A minibinder for Stage V sporulation protein S

The target, Stage V sporulation protein S: MDVLKVSAKSNPNSVAGALAGVLREQGAAELQAIGAGALNQAVKAVAIARGFVAPGGVDLICIPAFTDVVIDGEERTAIKLIVEPR

The starting binder: SQFFLIRFENAGLSILIWEDEFADPPKYYIDVRDKDNKVLKQFKITKDLADYVIGIWDKEGSKRKIADVVKDFLKKNGVDINDDNFSVYKIN

Backbone model:
């Protein structure tokens, strides 16, 4: 499952375009967000991607969970959003 | 913040180009990951290399050139990806 890292500075429309492309080719994707601002942009990206894939009959769901990510040998807690068709 | 996802289909590898913006100054990385998203290798890269790849996308949008730059970097660092079946996604 491909991972897309989202930040507070991410453009949700750009992330949504990449997300839709990954979903088309892989059937599922994971967004990772550290902090509230990044999470906001990730959720927006999912909402926008639902619009991109709806004409094809695809209805996306989003499953949030905690995950640990390793950056330069240190663990940080992130929220992952597992995005897949219903 | 992630700039690119590059997937090599035959090799079963995903390459992420991304920035740890929480570091001061920011740190830049290329990850080599398997299809289960397990990090097999993580390389620190310079800001200049990250900007160079971003510049290829912004100026030309050439997925081939981006894949070739990434393959060359990885080969010089001991990871030889001989796969011409790839996808490139710009994330941010």
């Amino acid at each position: 499952m491909d991972v897309l890292k989202v930040s507070a500075k991410s453009n949700p429309n750009s992330v949504a375009g990449a997300l839709a492309g990954v979903l088309r080719e892989q059937g599922a994707a994971e967004l990772q967000a550290i902090g509230a601002g990044a999470l906001n942009q990730a959720v927006k990206a999912v909402a926008i991607a639902r619009g991109f894939v709806a004409p094809g009959g695809v209805d996306l769901i989003c499953i949030p969970a905690f995950t640990d990510v390793v950056i330069d040998g240190e663990e940080r807690t992130a929220i992952k959003l597992i995005v897949e068709p219903r | 913040s992630q700039f690119f996802l590059i997937r090599f289909e035959n090799a079963g590898l995903s390459i992420l180009i991304w920035e740890d913006e929480f570091a001061d100054p920011p740190k830049y990385y290329i990850d080599v990951r398997d299809k289960d998203n397990k990090v097999l290798k993580q390389f620190k890269i310079t800001k200049d290399l990250a900007d160079y790849v971003i510049g290829i996308w912004d100026k030309e949008g050439s997925k081939r050139k981006i894949a070739d730059v990434v393959k060359d970097f990885l080969k010089k660092n001991g990871v030889d990806i001989n796969d011409d079946n790839f996808s490139v996604y710009k994330i941010n």

The binder's strands and loops cover the target's N-terminal stretch, M1 to N11, including the strand V3–L4–K5. Flanking it on the target are a helical face running from S14 to Q26 and a patch formed by I34, I71, D72 and R76. All structures here are computed, and every binding outcome is judged from those predicted interfaces rather than measured.

Candidate 1. N37M, applied to the starting binder, yields a much looser binder in the prediction. The loop asparagine rests against target V3, and with methionine no reliable pose emerges. A longer, greasier side chain may not fit there.

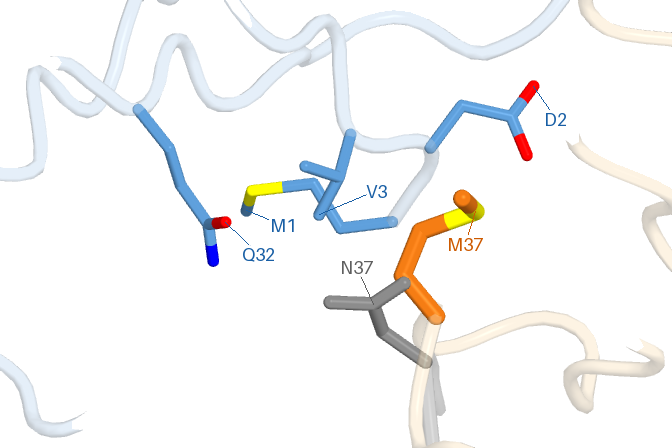
N37M overlaid on the earlier pose near target M1, D2, V3 and Q32, with the old side chain gray, the new one orange and target residues blue. Throughout, dashed lines are the polar contacts of just the one model drawn; some don't hold up in repeat predictions, and the text doesn't count them.

Candidate 2. If we introduce S1T and R7I on the first strand, we see far looser predicted binding. Binder S1 only grazes the target, whereas R7 forms a salt bridge with target D2 and leans on Q26. Losing that bridge probably explains the uncertain docking, though the changes are not separated.

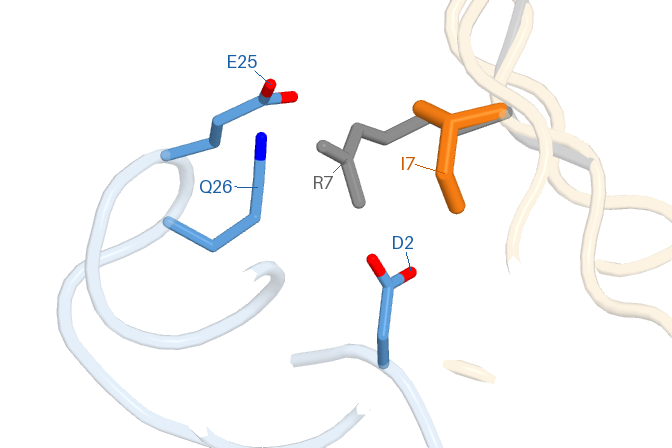
R7I overlaid on the earlier pose near target D2, E25 and Q26.

Candidate 3. With E9T and F22A, both in loops, the modelled association seems to hold. Threonine removes a negative charge beside target E25, while alanine gives up the ring's packing against target I34 and most of its contact with R76. A gain and a loss may be cancelling.

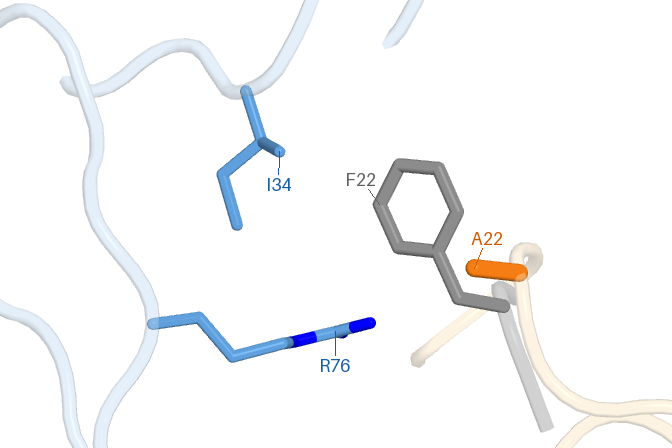
F22A beside target I34 and R76.

Candidate 4. L5Y and F22Q together yield a much looser predicted binder, with no dependable placement. Binder L5, on the first strand, lies against target D2, and F22 against target I34 and R76. Either tyrosine's bulk or the loss of the phenylalanine ring could be responsible.

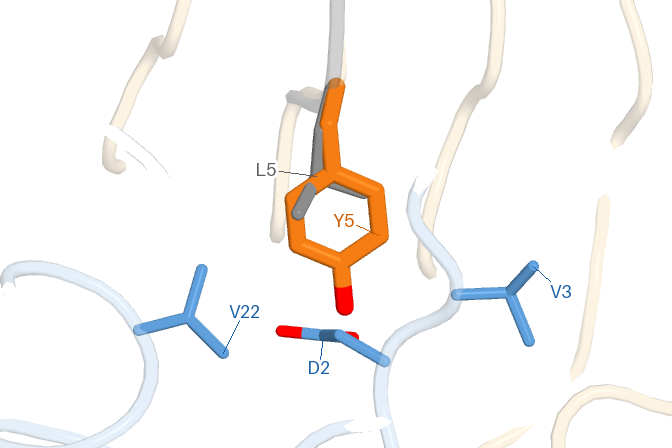
L5Y overlaid on the earlier pose near target D2, V3 and V22.

Candidate 5. If we introduce L5R, computed binding is far looser. Arginine might seem a natural partner for target D2, but no convincing complex forms. I suspect this strand position needs leucine's compact, nonpolar shape.

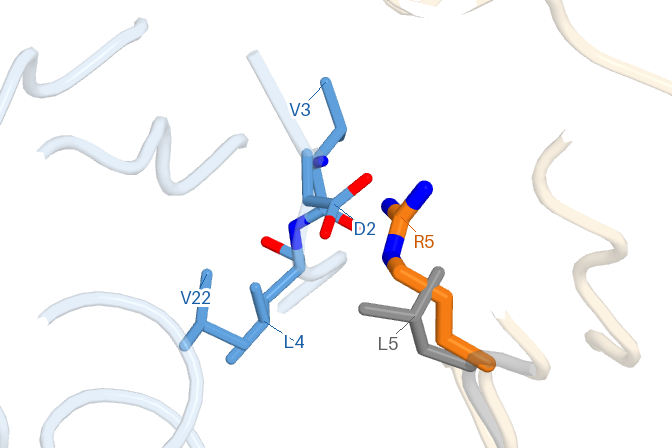
L5R overlaid on the earlier pose near target D2, V3, L4 and V22.

Candidate 6. With Y89N, the predicted association deteriorates sharply. This fifth-strand tyrosine lies over target G21 and V22 and hydrogen-bonds to E25. Glycine leaves room on a helix for a flat ring, and asparagine is probably too short to cover that surface and anchor the pose.

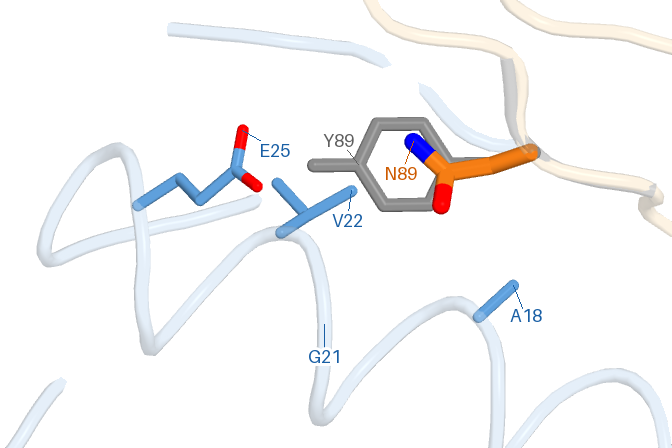
Y89N overlaid on the earlier pose near target A18, G21, V22 and E25.

Candidate 7. R33W yields a far looser binder in the model. The third-strand arginine sits near target K5, so removing its charge looks attractive, yet tryptophan leaves the docking unresolved. Its bulk may cost more than the relief from repulsion repays.

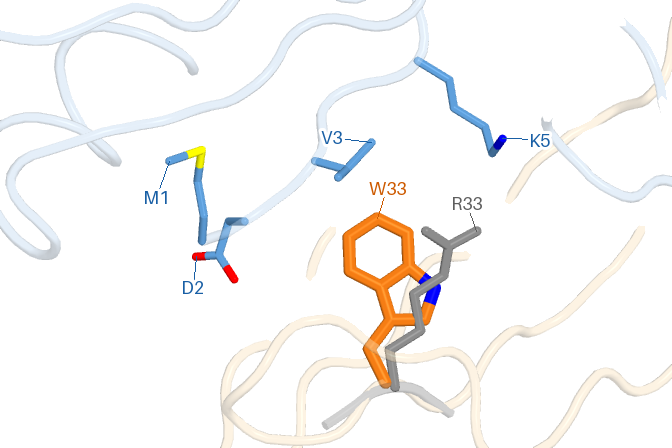
R33W overlaid on the earlier pose near target M1, D2, V3 and K5.

Candidate 8. If we introduce K90V, we see much looser predicted binding and no trustworthy pose. The fifth-strand lysine only brushes target S14 and A18, so its contacts do not explain the loss.

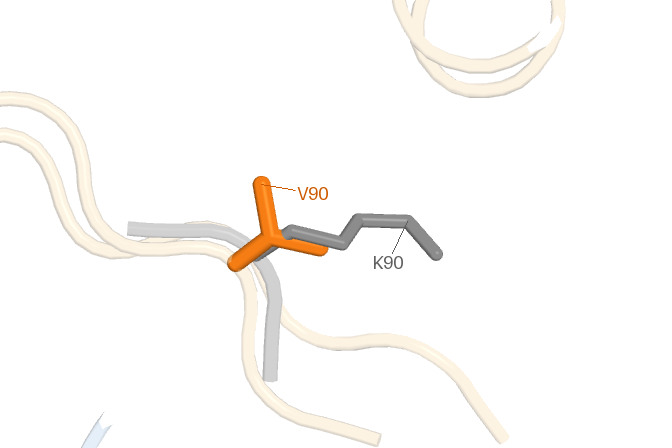
K90V overlaid on the earlier pose, with no target residue close enough to draw.

Candidate 9. With F22D, the computed association seems to hold. Packing against target I34 and R76 gives way to a salt bridge with R76, while binder L16 and E21 reach target K5 and K9, respectively. Charge pairing apparently substitutes for the ring, but the starting binder remains the running best.

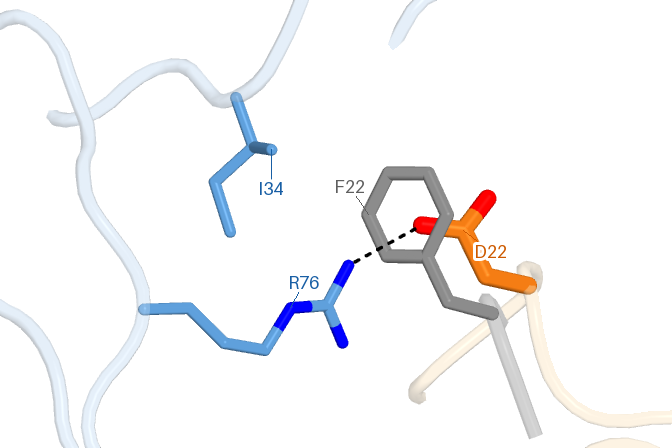
F22D beside target I34 and R76.

Candidate 10. N37Y yields a much looser predicted binder. Asparagine's contact with target V3 is replaced by an ill-defined complex, as with methionine, again suggesting limited room at this loop.

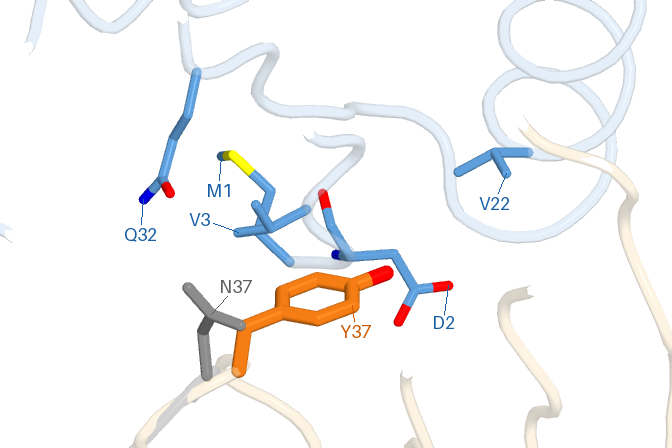
N37Y overlaid on the earlier pose near target M1, D2, V3, V22 and Q32.

Candidate 11. If we introduce N37I, modelled binding is far looser, with no settled pose. Isoleucine should suit target V3 chemically, so shape may be the problem. Asparagine can adopt turn conformations that β-branched residues tolerate poorly.

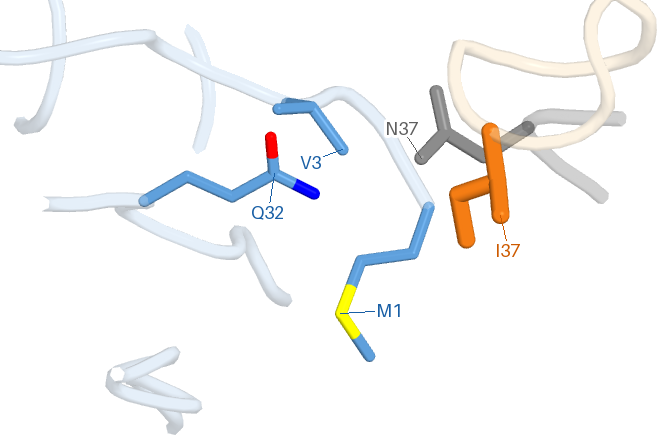
N37I overlaid on the earlier pose near target M1, V3 and Q32.

Candidate 12. With E9T alone, the predicted association improves greatly, and this becomes the running best. Glutamate faces the like-charged target E25, whereas neutral threonine just skims it, presumably relieving repulsion. Binder L5 gains packing against target L4, and binder Y89 a hydrogen bond to the backbone of target G21, though binder Q2 loses its bond to target V3. In hindsight, F22A probably masks this benefit in candidate 3.

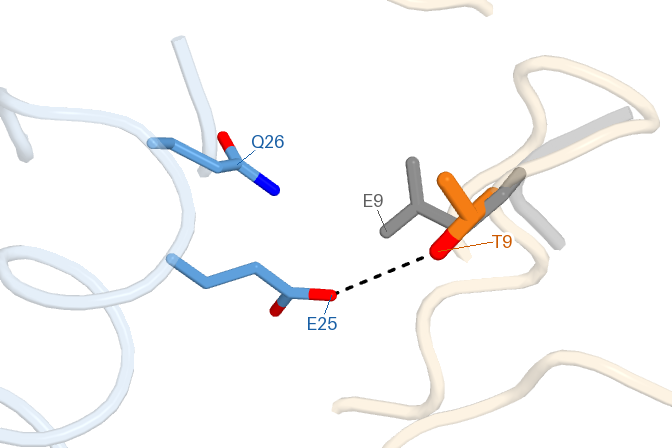
E9T beside target E25 and Q26.

Candidate 13. N37G and I91V, applied to the running best, yield a tighter predicted binder, and both are carried forward. Glycine hardly contacts target M1 and V3, consistent with a loop that prefers small or turn-friendly residues. Valine, near the binder's C-terminus, keeps the packing against target L4 and adds a backbone-to-backbone hydrogen bond with target V15. Binder L16 now meets target V3 and K5, and binder R7 packs against target D2, while binder S14 and F22 lose contacts with target D2 and R76, respectively. Neither change can be credited alone.

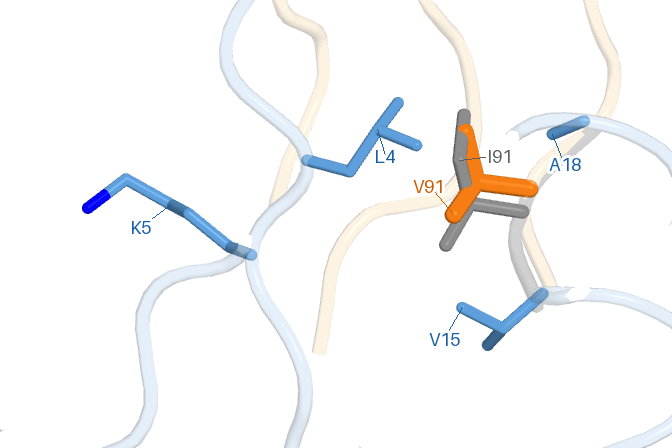
I91V beside target L4, K5, V15 and A18.

Candidate 14. If we introduce D36F, we see steady predicted binding, and the change is not kept. Either loop residue merely grazes target M1, so the ring apparently finds little to bury. Binder S14 regains its hydrogen bond to target D2, while binder N92 loses one to the backbone of target N11.

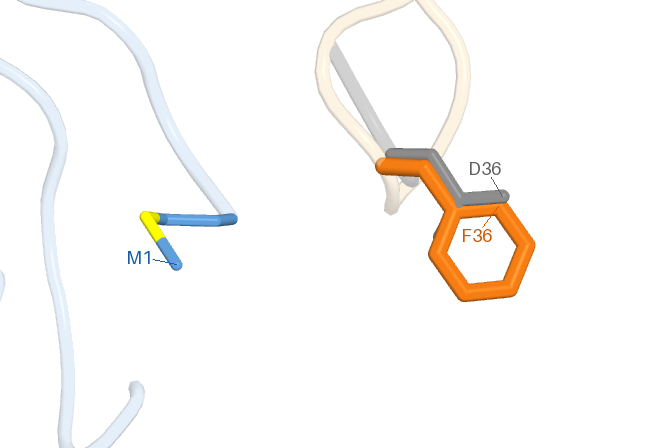
D36F beside target M1.

Candidate 15. With N92D, the modelled association improves, giving a new running best. Like asparagine, the terminal aspartate rests on target S10 and hydrogen-bonds to it and to the N11 backbone. Binder S1 gains a hydrogen bond to target S7, and binder R7 loses its packing against target D2. The added negative charge may suit a region bearing target K5 and K9, but the unchanged local contacts do not establish that.

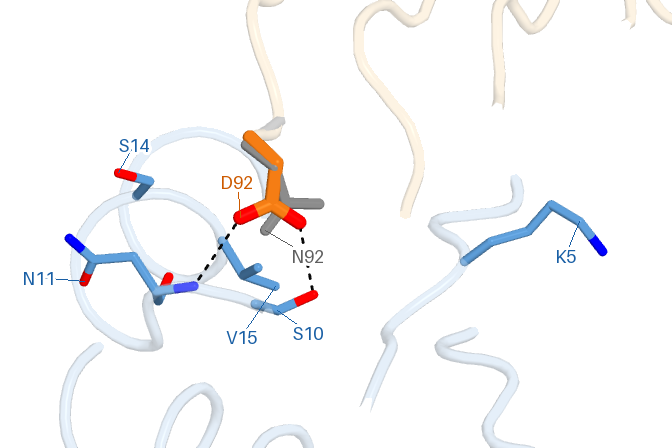
N92D beside target K5, S10, N11, S14 and V15.

Candidate 16. S1H and W18I yield a far looser predicted binder that cannot be placed reliably. Binder S1 hydrogen-bonds to target S7, and W18, on the second strand, spans target K5 and I71. Losing the broad indole seems the likelier cause, although histidine could contribute.

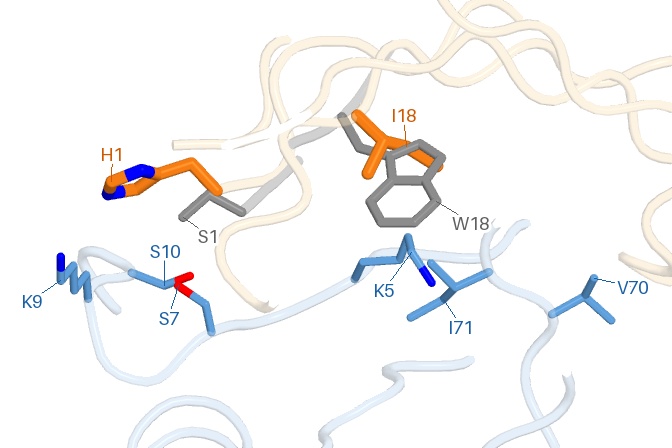
S1H and W18I overlaid on the earlier pose near target K5, S7, K9, S10, V70 and I71.

The best design overall is candidate 15, which carries E9T, N37G, I91V and N92D. Its interface is modelled with confidence, and it is predicted to bind far more tightly than the start.

Its sequence: SQFFLIRFTNAGLSILIWEDEFADPPKYYIDVRDKDGKVLKQFKITKDLADYVIGIWDKEGSKRKIADVVKDFLKKNGVDINDDNFSVYKVD

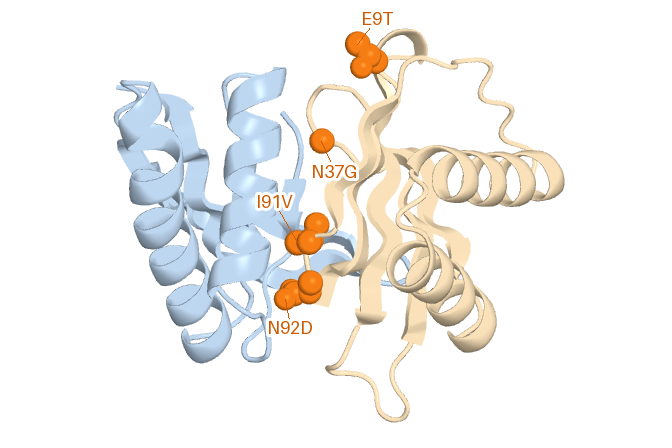
The final complex, with the target pale blue, the binder pale orange and side chains that differ from the start as orange spheres.

For this target, the predictions favor broad aromatic side chains at two binder positions: Y89 over target G21 and V22, and probably W18 across target K5 and I71. Aliphatic binder residues L5, L16 and V91 cover the target's N-terminal strand, while binder R7 and K27 pair with target D2 and D72. Binder position 22 accepts either phenylalanine or aspartate against target R76.

They also favor a neutral residue at binder position 9, aspartate at 92, and glycine at 37 together with valine at 91. They argue against an acid facing target E25 and, on the binder, against large hydrophobic residues at 37, arginine at 5, tryptophan at 33 and trading Y89 for a short polar side chain. Valine at 90 is disfavored too, a reminder that a residue with little target contact is not necessarily free to change.